Residue Replacements in a Minibinder Against a Betaproteobacterial Zinc-Ribbon Protein

The surface covered by the binder has two characters. One part is aromatic and nonpolar, built from exposed rings with a proline and a valine beside them; the other is basic, studded with arginines and a lysine. It belongs to a zinc-ribbon domain containing protein from Betaproteobacteria, and the chain studied may be only one domain of it. Structures and outcomes alike were computed by a predictive model, and none has been tested by experiment.

Target sequence: MTISIDRSQWCRRSQRTTGHYDEDATEYEGIRCKCRLCTRSFVFTAEEQKNAYEVEKRFVWYLPKHCKECASHRESIEEPTKASRQEEGVSLNPVSC

Starting binder sequence: PNPLPEGVDGDEAQEILDRALDNTKTPEEVRRWTAENAERDGKELAYSVVATAAISIIEAEAS

This is the structural model for those sequences.
Amino acid sequence: MTISIDRSQWCRRSQRTTGHYDEDATEYEGIRCKCRLCTRSFVFTAEEQKNAYEVEKRFVWYLPKHCKECASHRESIEEPTKASRQEEGVSLNPVSC
Amino acid sequence: PNPLPEGVDGDEAQEILDRALDNTKTPEEVRRWTAENAERDGKELAYSVVATAAISIIEAEAS
Repeated sequence: MTISIDRSQWCRRSQRTTGHYDEDATEYEGIRCKCRLCTRSFVFTAEEQKNAYEVEKRFVWYLPKHCKECASHRESIEEPTKASRQEEGVSLNPVSC
Repeated sequence: PNPLPEGVDGDEAQEILDRALDNTKTPEEVRRWTAENAERDGKELAYSVVATAAISIIEAEAS
């Protein structure tokens, strides 16, 4: 099963660049990331990338900072340093699109 | 795929890119702006990556 890149669904600012992929890439591929809390390696999957960039409209340089286990624990605790973000009701993601 | 280098935060790089494109119109301006801000902020790798992207965007949109 392949996860196709549809650049027309990227946010407008993302469409000005190629993000993590070459201009002619047609499919997302898993990206290895490192969790900032537990330091374990994890994969930002192709399906997760499509959802993030094409549905949630995150900028195409977005990568998750935490693995799923740490992210679910963090869900119950908000970061105090981010409490003053202006678009609190929209998303914690500062979408530039 | 070509992810950002280790040590460069994507959200931070996006914010720097937004500022770079808001404050510059030419590759020369990008180079100057990013060098000045990298020296001030001490985030040379992030500014270097952003400078490359901003120049590419400016050149693509000028053609």

On the target, F59, W61 and Y62 formed the aromatic part, with P94, V95 and S96 alongside. R13 and R16 lay at one side of the site, R36 and K65 at another, and H20, Y21 and I31 near the binder's first residues. The 63-residue binder met this surface with its N-terminal loop, its first helix and its third helix. Each design below was compared with the best so far, called the template, which at first was the starting sequence.

The first design carried three replacements, L4->Y, D9->E and D18->E. It was predicted to bind far worse, and the template was kept. In the template, binder L4 lay against target W61, D9 formed salt bridges with R36 and K65, and D18 paired with R13. The model could not place the variant reliably, so its new contacts are unknown. Glutamate keeps the charge of aspartate but is longer, which may have disturbed these pairings.

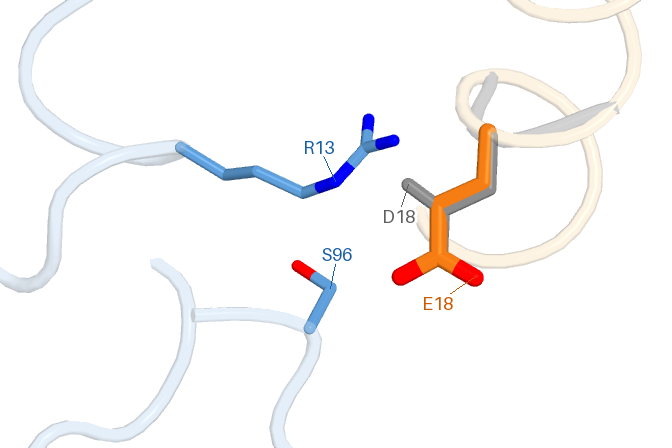
Close-up of D18->E, laid onto the earlier design's pose, with the old side chain in gray, the new one in orange and target residues R13 and S96 in blue. In every panel, a dashed line is a polar contact in that particular model; a bond that most other predictions lack is treated as absent in the text.

The next design combined L4->S with E15->K. These replacements were predicted to be severely damaging, and neither was kept. L4 had rested on target W61, whereas E15, on the first helix, had no steady partner. No dependable placement emerged for the variant. Serine is small and polar, so it probably offered the tryptophan much less nonpolar surface than leucine.

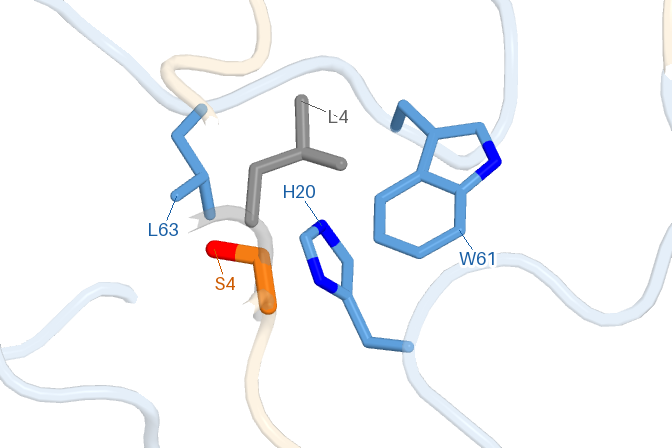
Close-up of L4->S, with target residues H20, W61 and L63.

L4->M and L17->F were then tried together. The pair scored below the template, by a plain margin, and was dropped. L17, on the first helix, had touched target F59 and W61, and L4 had touched W61 from the loop. With the variant's position uncertain, the contacts do not explain the result; one possibility is that the phenylalanine ring was a poorer fit than leucine.

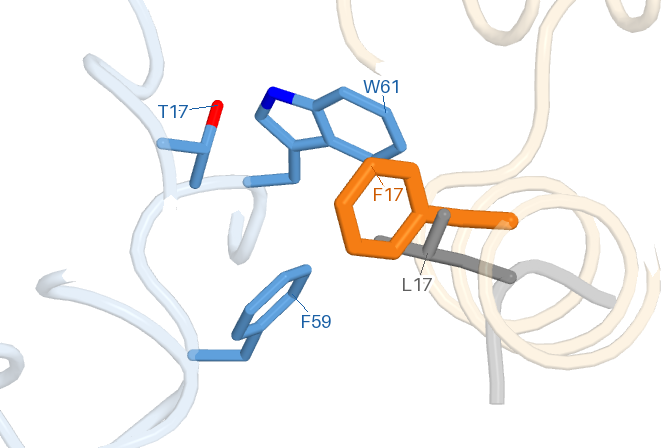
Close-up of L17->F, with target residues T17, F59 and W61.

P3->K and Q14->M followed. This design was predicted to bind better, so both replacements entered the template. P3 had packed on target I31; K3 kept that contact, and its side chain also hydrogen-bonded to the backbone of R32. Q14 had touched F59 and S96, with a hydrogen bond to S96. M14 gave up S96 and spread over F59, W61, Y62, P94 and V95. The binder also shifted, with L17 reaching V95, V49 reaching W61, and D18 exchanging its salt bridge with R13 for contact with P94. Nonpolar methionine plausibly suits this greasy patch better than glutamine, though the two changes were not tested apart.

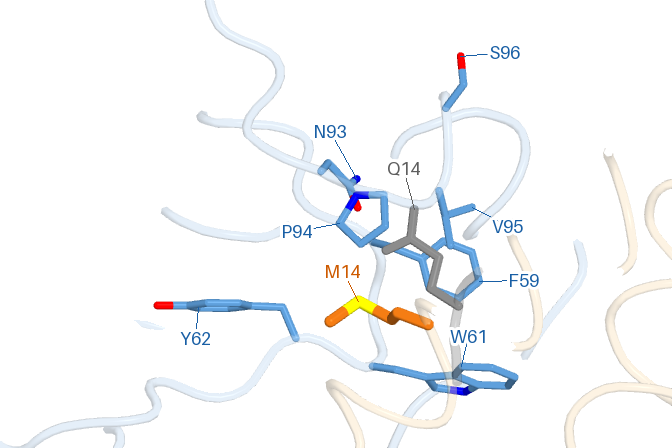
Close-up of Q14->M, with target residues F59, W61, Y62, N93, P94, V95 and S96.

The following design held D18->Y and I57->W. It was predicted to weaken binding greatly, and the template stood. D18 had lain against target P94, while I57, on the third helix, had packed on R13 and R16. The variant had no trustworthy pose. Both new side chains are much larger than the old ones, so crowding is a reasonable suspicion.

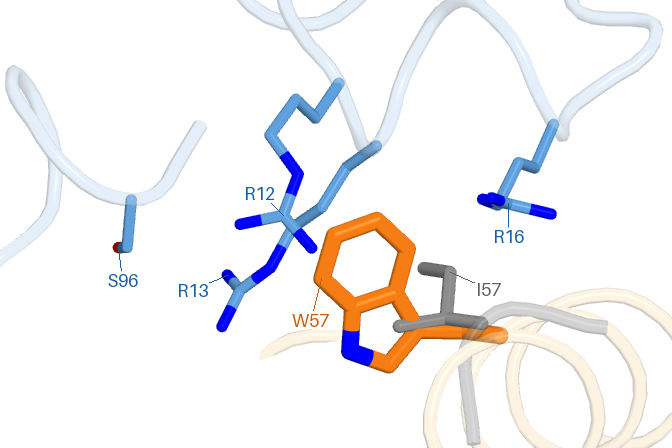
Close-up of I57->W, with target residues R12, R13, R16 and S96.

D9->A and E61->A removed two acidic side chains. The design scored far below the template and was set aside. D9 had formed a salt bridge with target R36, and E61 one with R13; neither alanine made a steady contact. The binder shifted as well, and D11 lost its salt bridge with K65. Uncharged alanine cannot pair with arginine, which probably accounts for part of the loss.

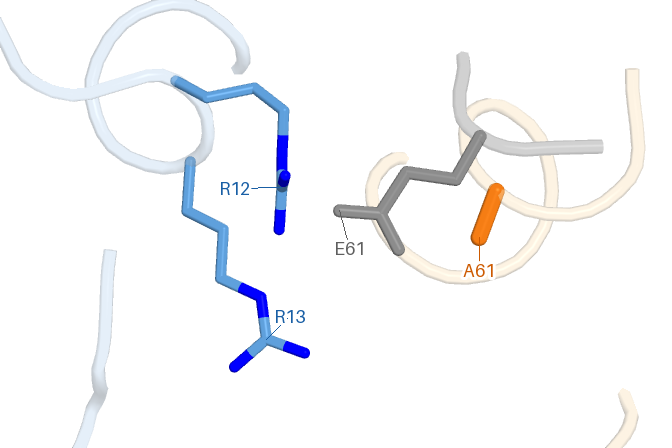
Close-up of E61->A, with target residues R12 and R13.

Three replacements, K3->Y, G10->I and E15->M, came next. Together they were predicted to be harmful, though not drastically, and were not carried forward. Y3 left target I31 and the backbone of R32 for T18 and G19. I10 gained packing on W61, while M15 found no steady partner. N2 also lost its hydrogen bond to D22, and I57 its contact with R16. Tyrosine lacks lysine's charged amine, and its different contacts may have outweighed the gain at position 10.

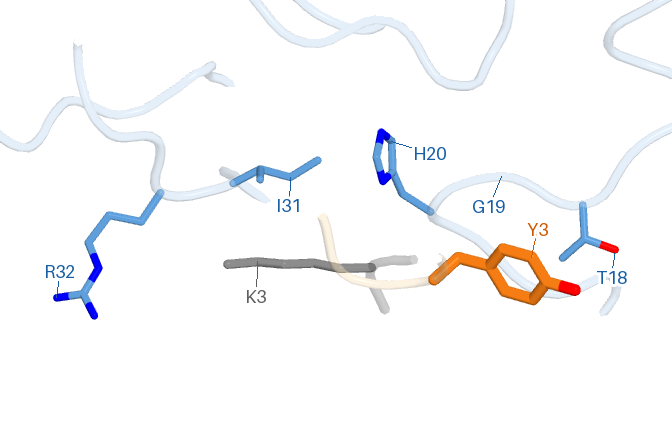
Close-up of K3->Y, with target residues T18, G19, H20, I31 and R32.

Another design joined N2->P, I57->V and A60->S. It was predicted to bind far worse, leaving the template unchanged. P2 lost the hydrogen bond to target D22 but packed on Y21, I31, V60 and W61. V57 held R13 but not R16, and S60 still touched R16. As the binder shifted, E61 lost its salt bridge with R13. That lost charge pairing may have cost more than the new loop contacts returned, though no single replacement can be blamed.

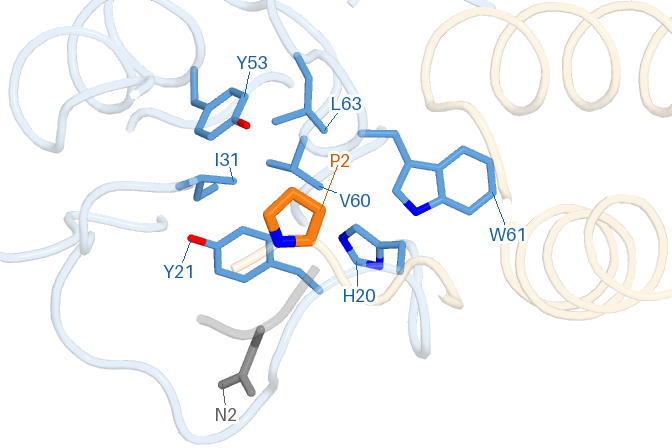
Close-up of N2->P, the old binder laid onto the new pose, with target residues H20, Y21, I31, Y53, V60, W61 and L63.

K3->Q, L17->Y and V49->W were tested as a set. The set was predicted to be strongly damaging, and the template remained in place. K3 had served target I31 and R32, L17 had packed on F59, W61 and V95, and V49, on the third helix, had rested on W61. The new pose was too uncertain to read. Tryptophan is far bulkier than valine and may not have fitted at position 49.

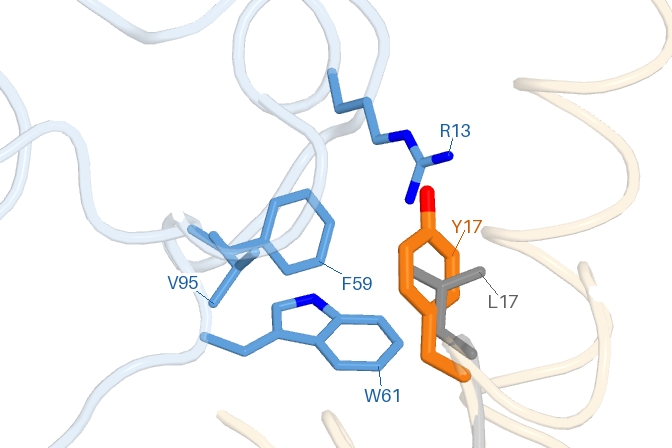
Close-up of L17->Y, with target residues R13, F59, W61 and V95.

In the next design, D11->I, A13->N and L21->K all fell on the first helix. Binding was predicted to be much weaker, and none of the three was retained. D11 had formed salt bridges with target R36 and K65, A13 had packed on W61, and L21 had packed on R13. Although no firm pose was obtained, the charges suggest a cause: isoleucine cannot pair with R36 or K65, and a lysine near R13 would be expected to repel it.

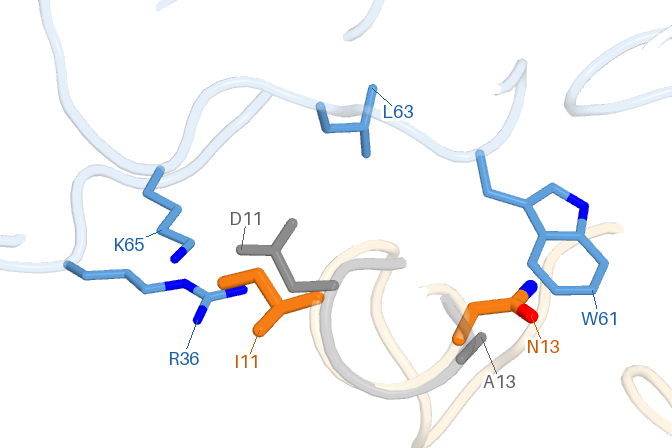
Close-up of D11->I and A13->N, laid onto the earlier design's pose, with target residues R36, W61, L63 and K65.

A60->I and E61->R altered the end of the third helix. The design scored far below the template, which was therefore retained. I60 still packed on target R16, but R61 brought a positive charge close to R13, where E61 had formed a salt bridge. S56 also lost its hydrogen bond to the backbone of R16. Repulsion between the two arginines is the likeliest contributor.

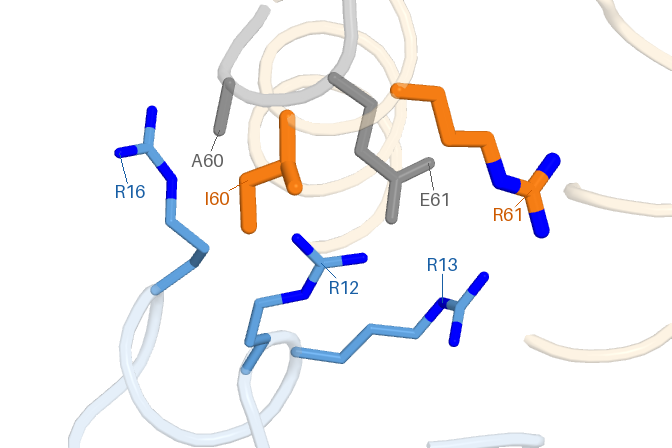
Close-up of A60->I and E61->R, with target residues R12, R13 and R16.

K3->P was paired with M14->F. This combination, too, was predicted to be highly damaging and was discarded. P3 kept target I31 but lost the hydrogen bond to R32. F14 touched only R13 and F59, giving up W61, Y62, P94 and V95, and L17 lost F59 and V95. Salt bridges from D9 to K65 and from D18 to R13 appeared without rescuing the design. The stiffer phenylalanine may follow this patch less well than methionine.

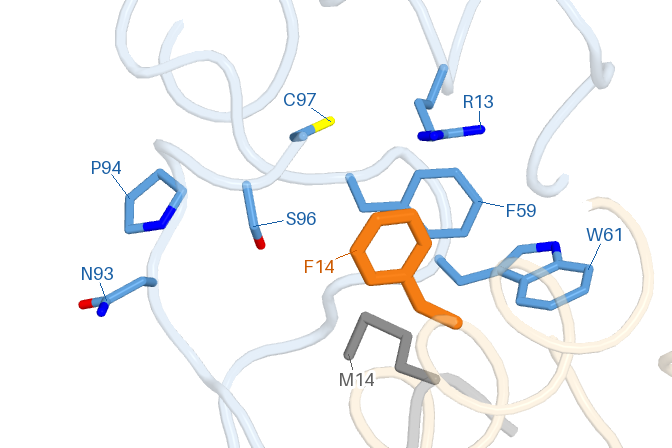
Close-up of M14->F, with target residues R13, F59, W61, N93, P94, S96 and C97.

P1->A and N2->K changed the binder's first two residues. They were predicted to be tolerated, with essentially no change, so the template was not replaced. A1 packed on target T17, and its backbone hydrogen-bonded to E23. K2 lost the hydrogen bond to D22, while its backbone gained one to T18. K3 moved from I31 to H20 and Y21. Gains and losses appear to have balanced.

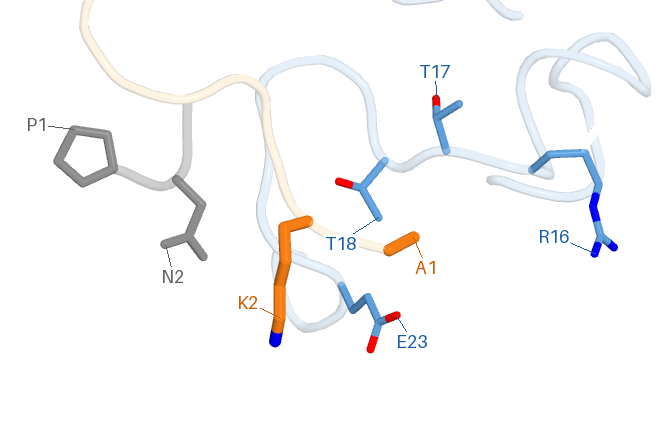
Close-up of P1->A and N2->K, the old binder laid onto the new pose, with target residues R16, T17, T18 and E23.

L4->M, M14->W and A53->M were introduced together. Predicted binding fell far below that of the template, and all three were rejected. L4 and A53 had packed on target W61, and M14 had covered F59, W61, Y62, P94 and V95. The variant could not be positioned with confidence. Each old residue lay against W61, and the larger side chains at 14 and 53 may have crowded it.

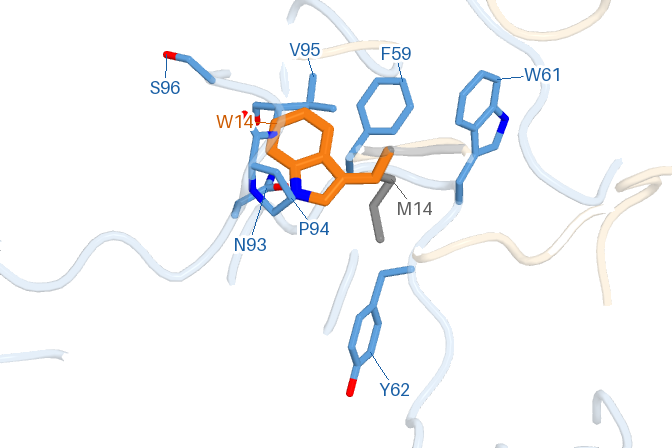
Close-up of M14->W, laid onto the earlier design's pose, with target residues F59, W61, Y62, N93, P94, V95 and S96.

L17->I and V50->A were both modest in size. Even so, the design was predicted to bind far worse, and the template was kept. L17 had packed on target F59, W61 and V95, and V50 on W61. The new contacts could not be resolved. Alanine offers W61 less nonpolar surface than valine, and isoleucine, though equal in size to leucine, branches differently; either could have mattered.

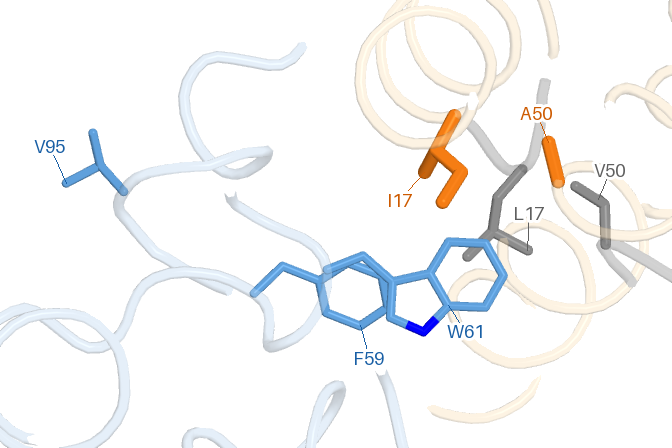
Close-up of L17->I and V50->A, with target residues F59, W61 and V95.

A13->I and D18->Y enlarged two positions on the first helix. They were predicted to be strongly disadvantageous, and neither was adopted. A13 had packed on target W61 and D18 on P94. Again the model gave no reliable arrangement. Alanine is small, so added bulk at position 13 may have pushed the helix away from the tryptophan.

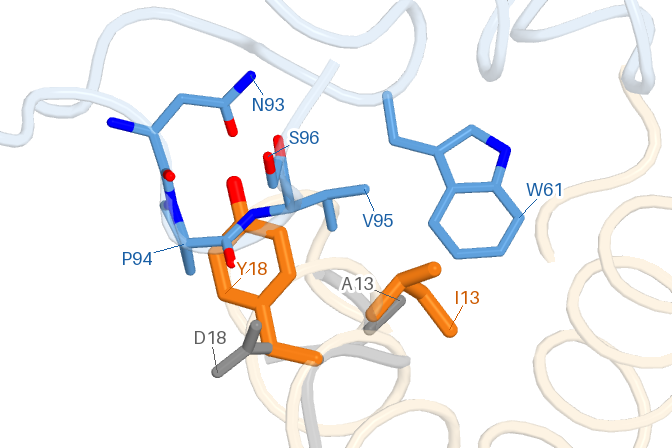
Close-up of D18->Y and A13->I, laid onto the earlier design's pose, with target residues W61, N93, P94, V95 and S96.

E15->R, D22->E and V49->I made up the next design. It was predicted to strengthen binding, and all three replacements joined the template. Neither R15 nor E22 made a steady contact with the target, and I49 packed on W61 just as V49 had. The contacts therefore do not explain the gain. Isoleucine's slightly larger nonpolar surface against W61 may have helped, but no variant isolated it.

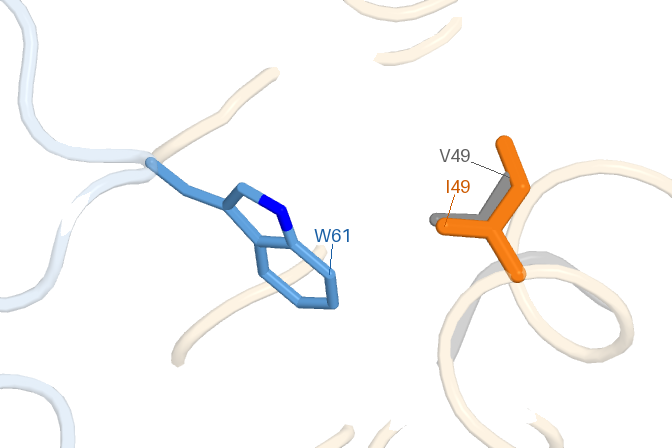
Close-up of V49->I, with target residue W61.

This proved the best design of the series, predicted to bind far better than the starting sequence. It carried P3->K, Q14->M, E15->R, D22->E and V49->I.

Final binder sequence: PNKLPEGVDGDEAMRILDRALENTKTPEEVRRWTAENAERDGKELAYSIVATAAISIIEAEAS

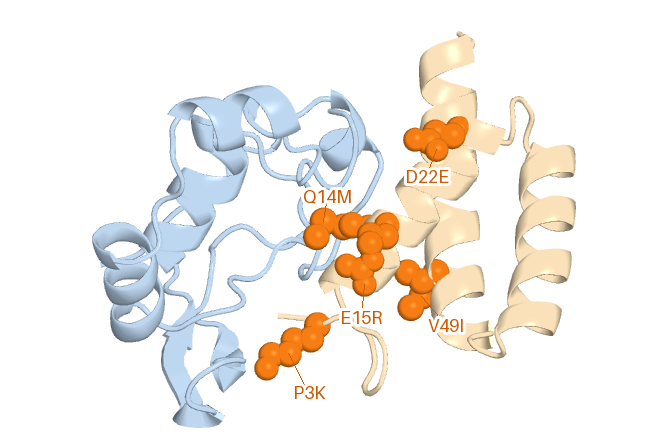
The whole final complex, with the target in pale blue, the binder in pale orange and the side chains that differ from the start as orange spheres.

Taken together, the predictions favor a binder that gives this target a nonpolar face flanked by acidic side chains. W61 was the center of the nonpolar contact, met by L4, A13, M14, L17, I49, V50 and A53. Methionine was favored at 14, where glutamine, phenylalanine and tryptophan all belonged to lower-scoring designs. Leucine was favored at 4 and 17, and small alanines at 13 and 53. Position 49 appeared to accept isoleucine but not tryptophan.

Around that face, the predictions favor acidic residues for the basic part of the target: D9 and D11 toward R36 and K65, and E61 toward R13. Losing these charges, or reversing the one at 61, accompanied large predicted losses. Aspartate was also favored at 18, lately against P94 and V95 rather than in a salt bridge. I57 and A60 were best left unchanged beside R13 and R16, and K3 was favored for reaching both I31 and R32. The first two residues seemed more forgiving, although proline at 2 appeared in a poor design.

The replacements to avoid are therefore bulky aromatic side chains in the packed positions, polar ones against W61, and positive charge near R13. Nearly all of this advice rests on replacements made in company, so the share owed to any one position remains uncertain.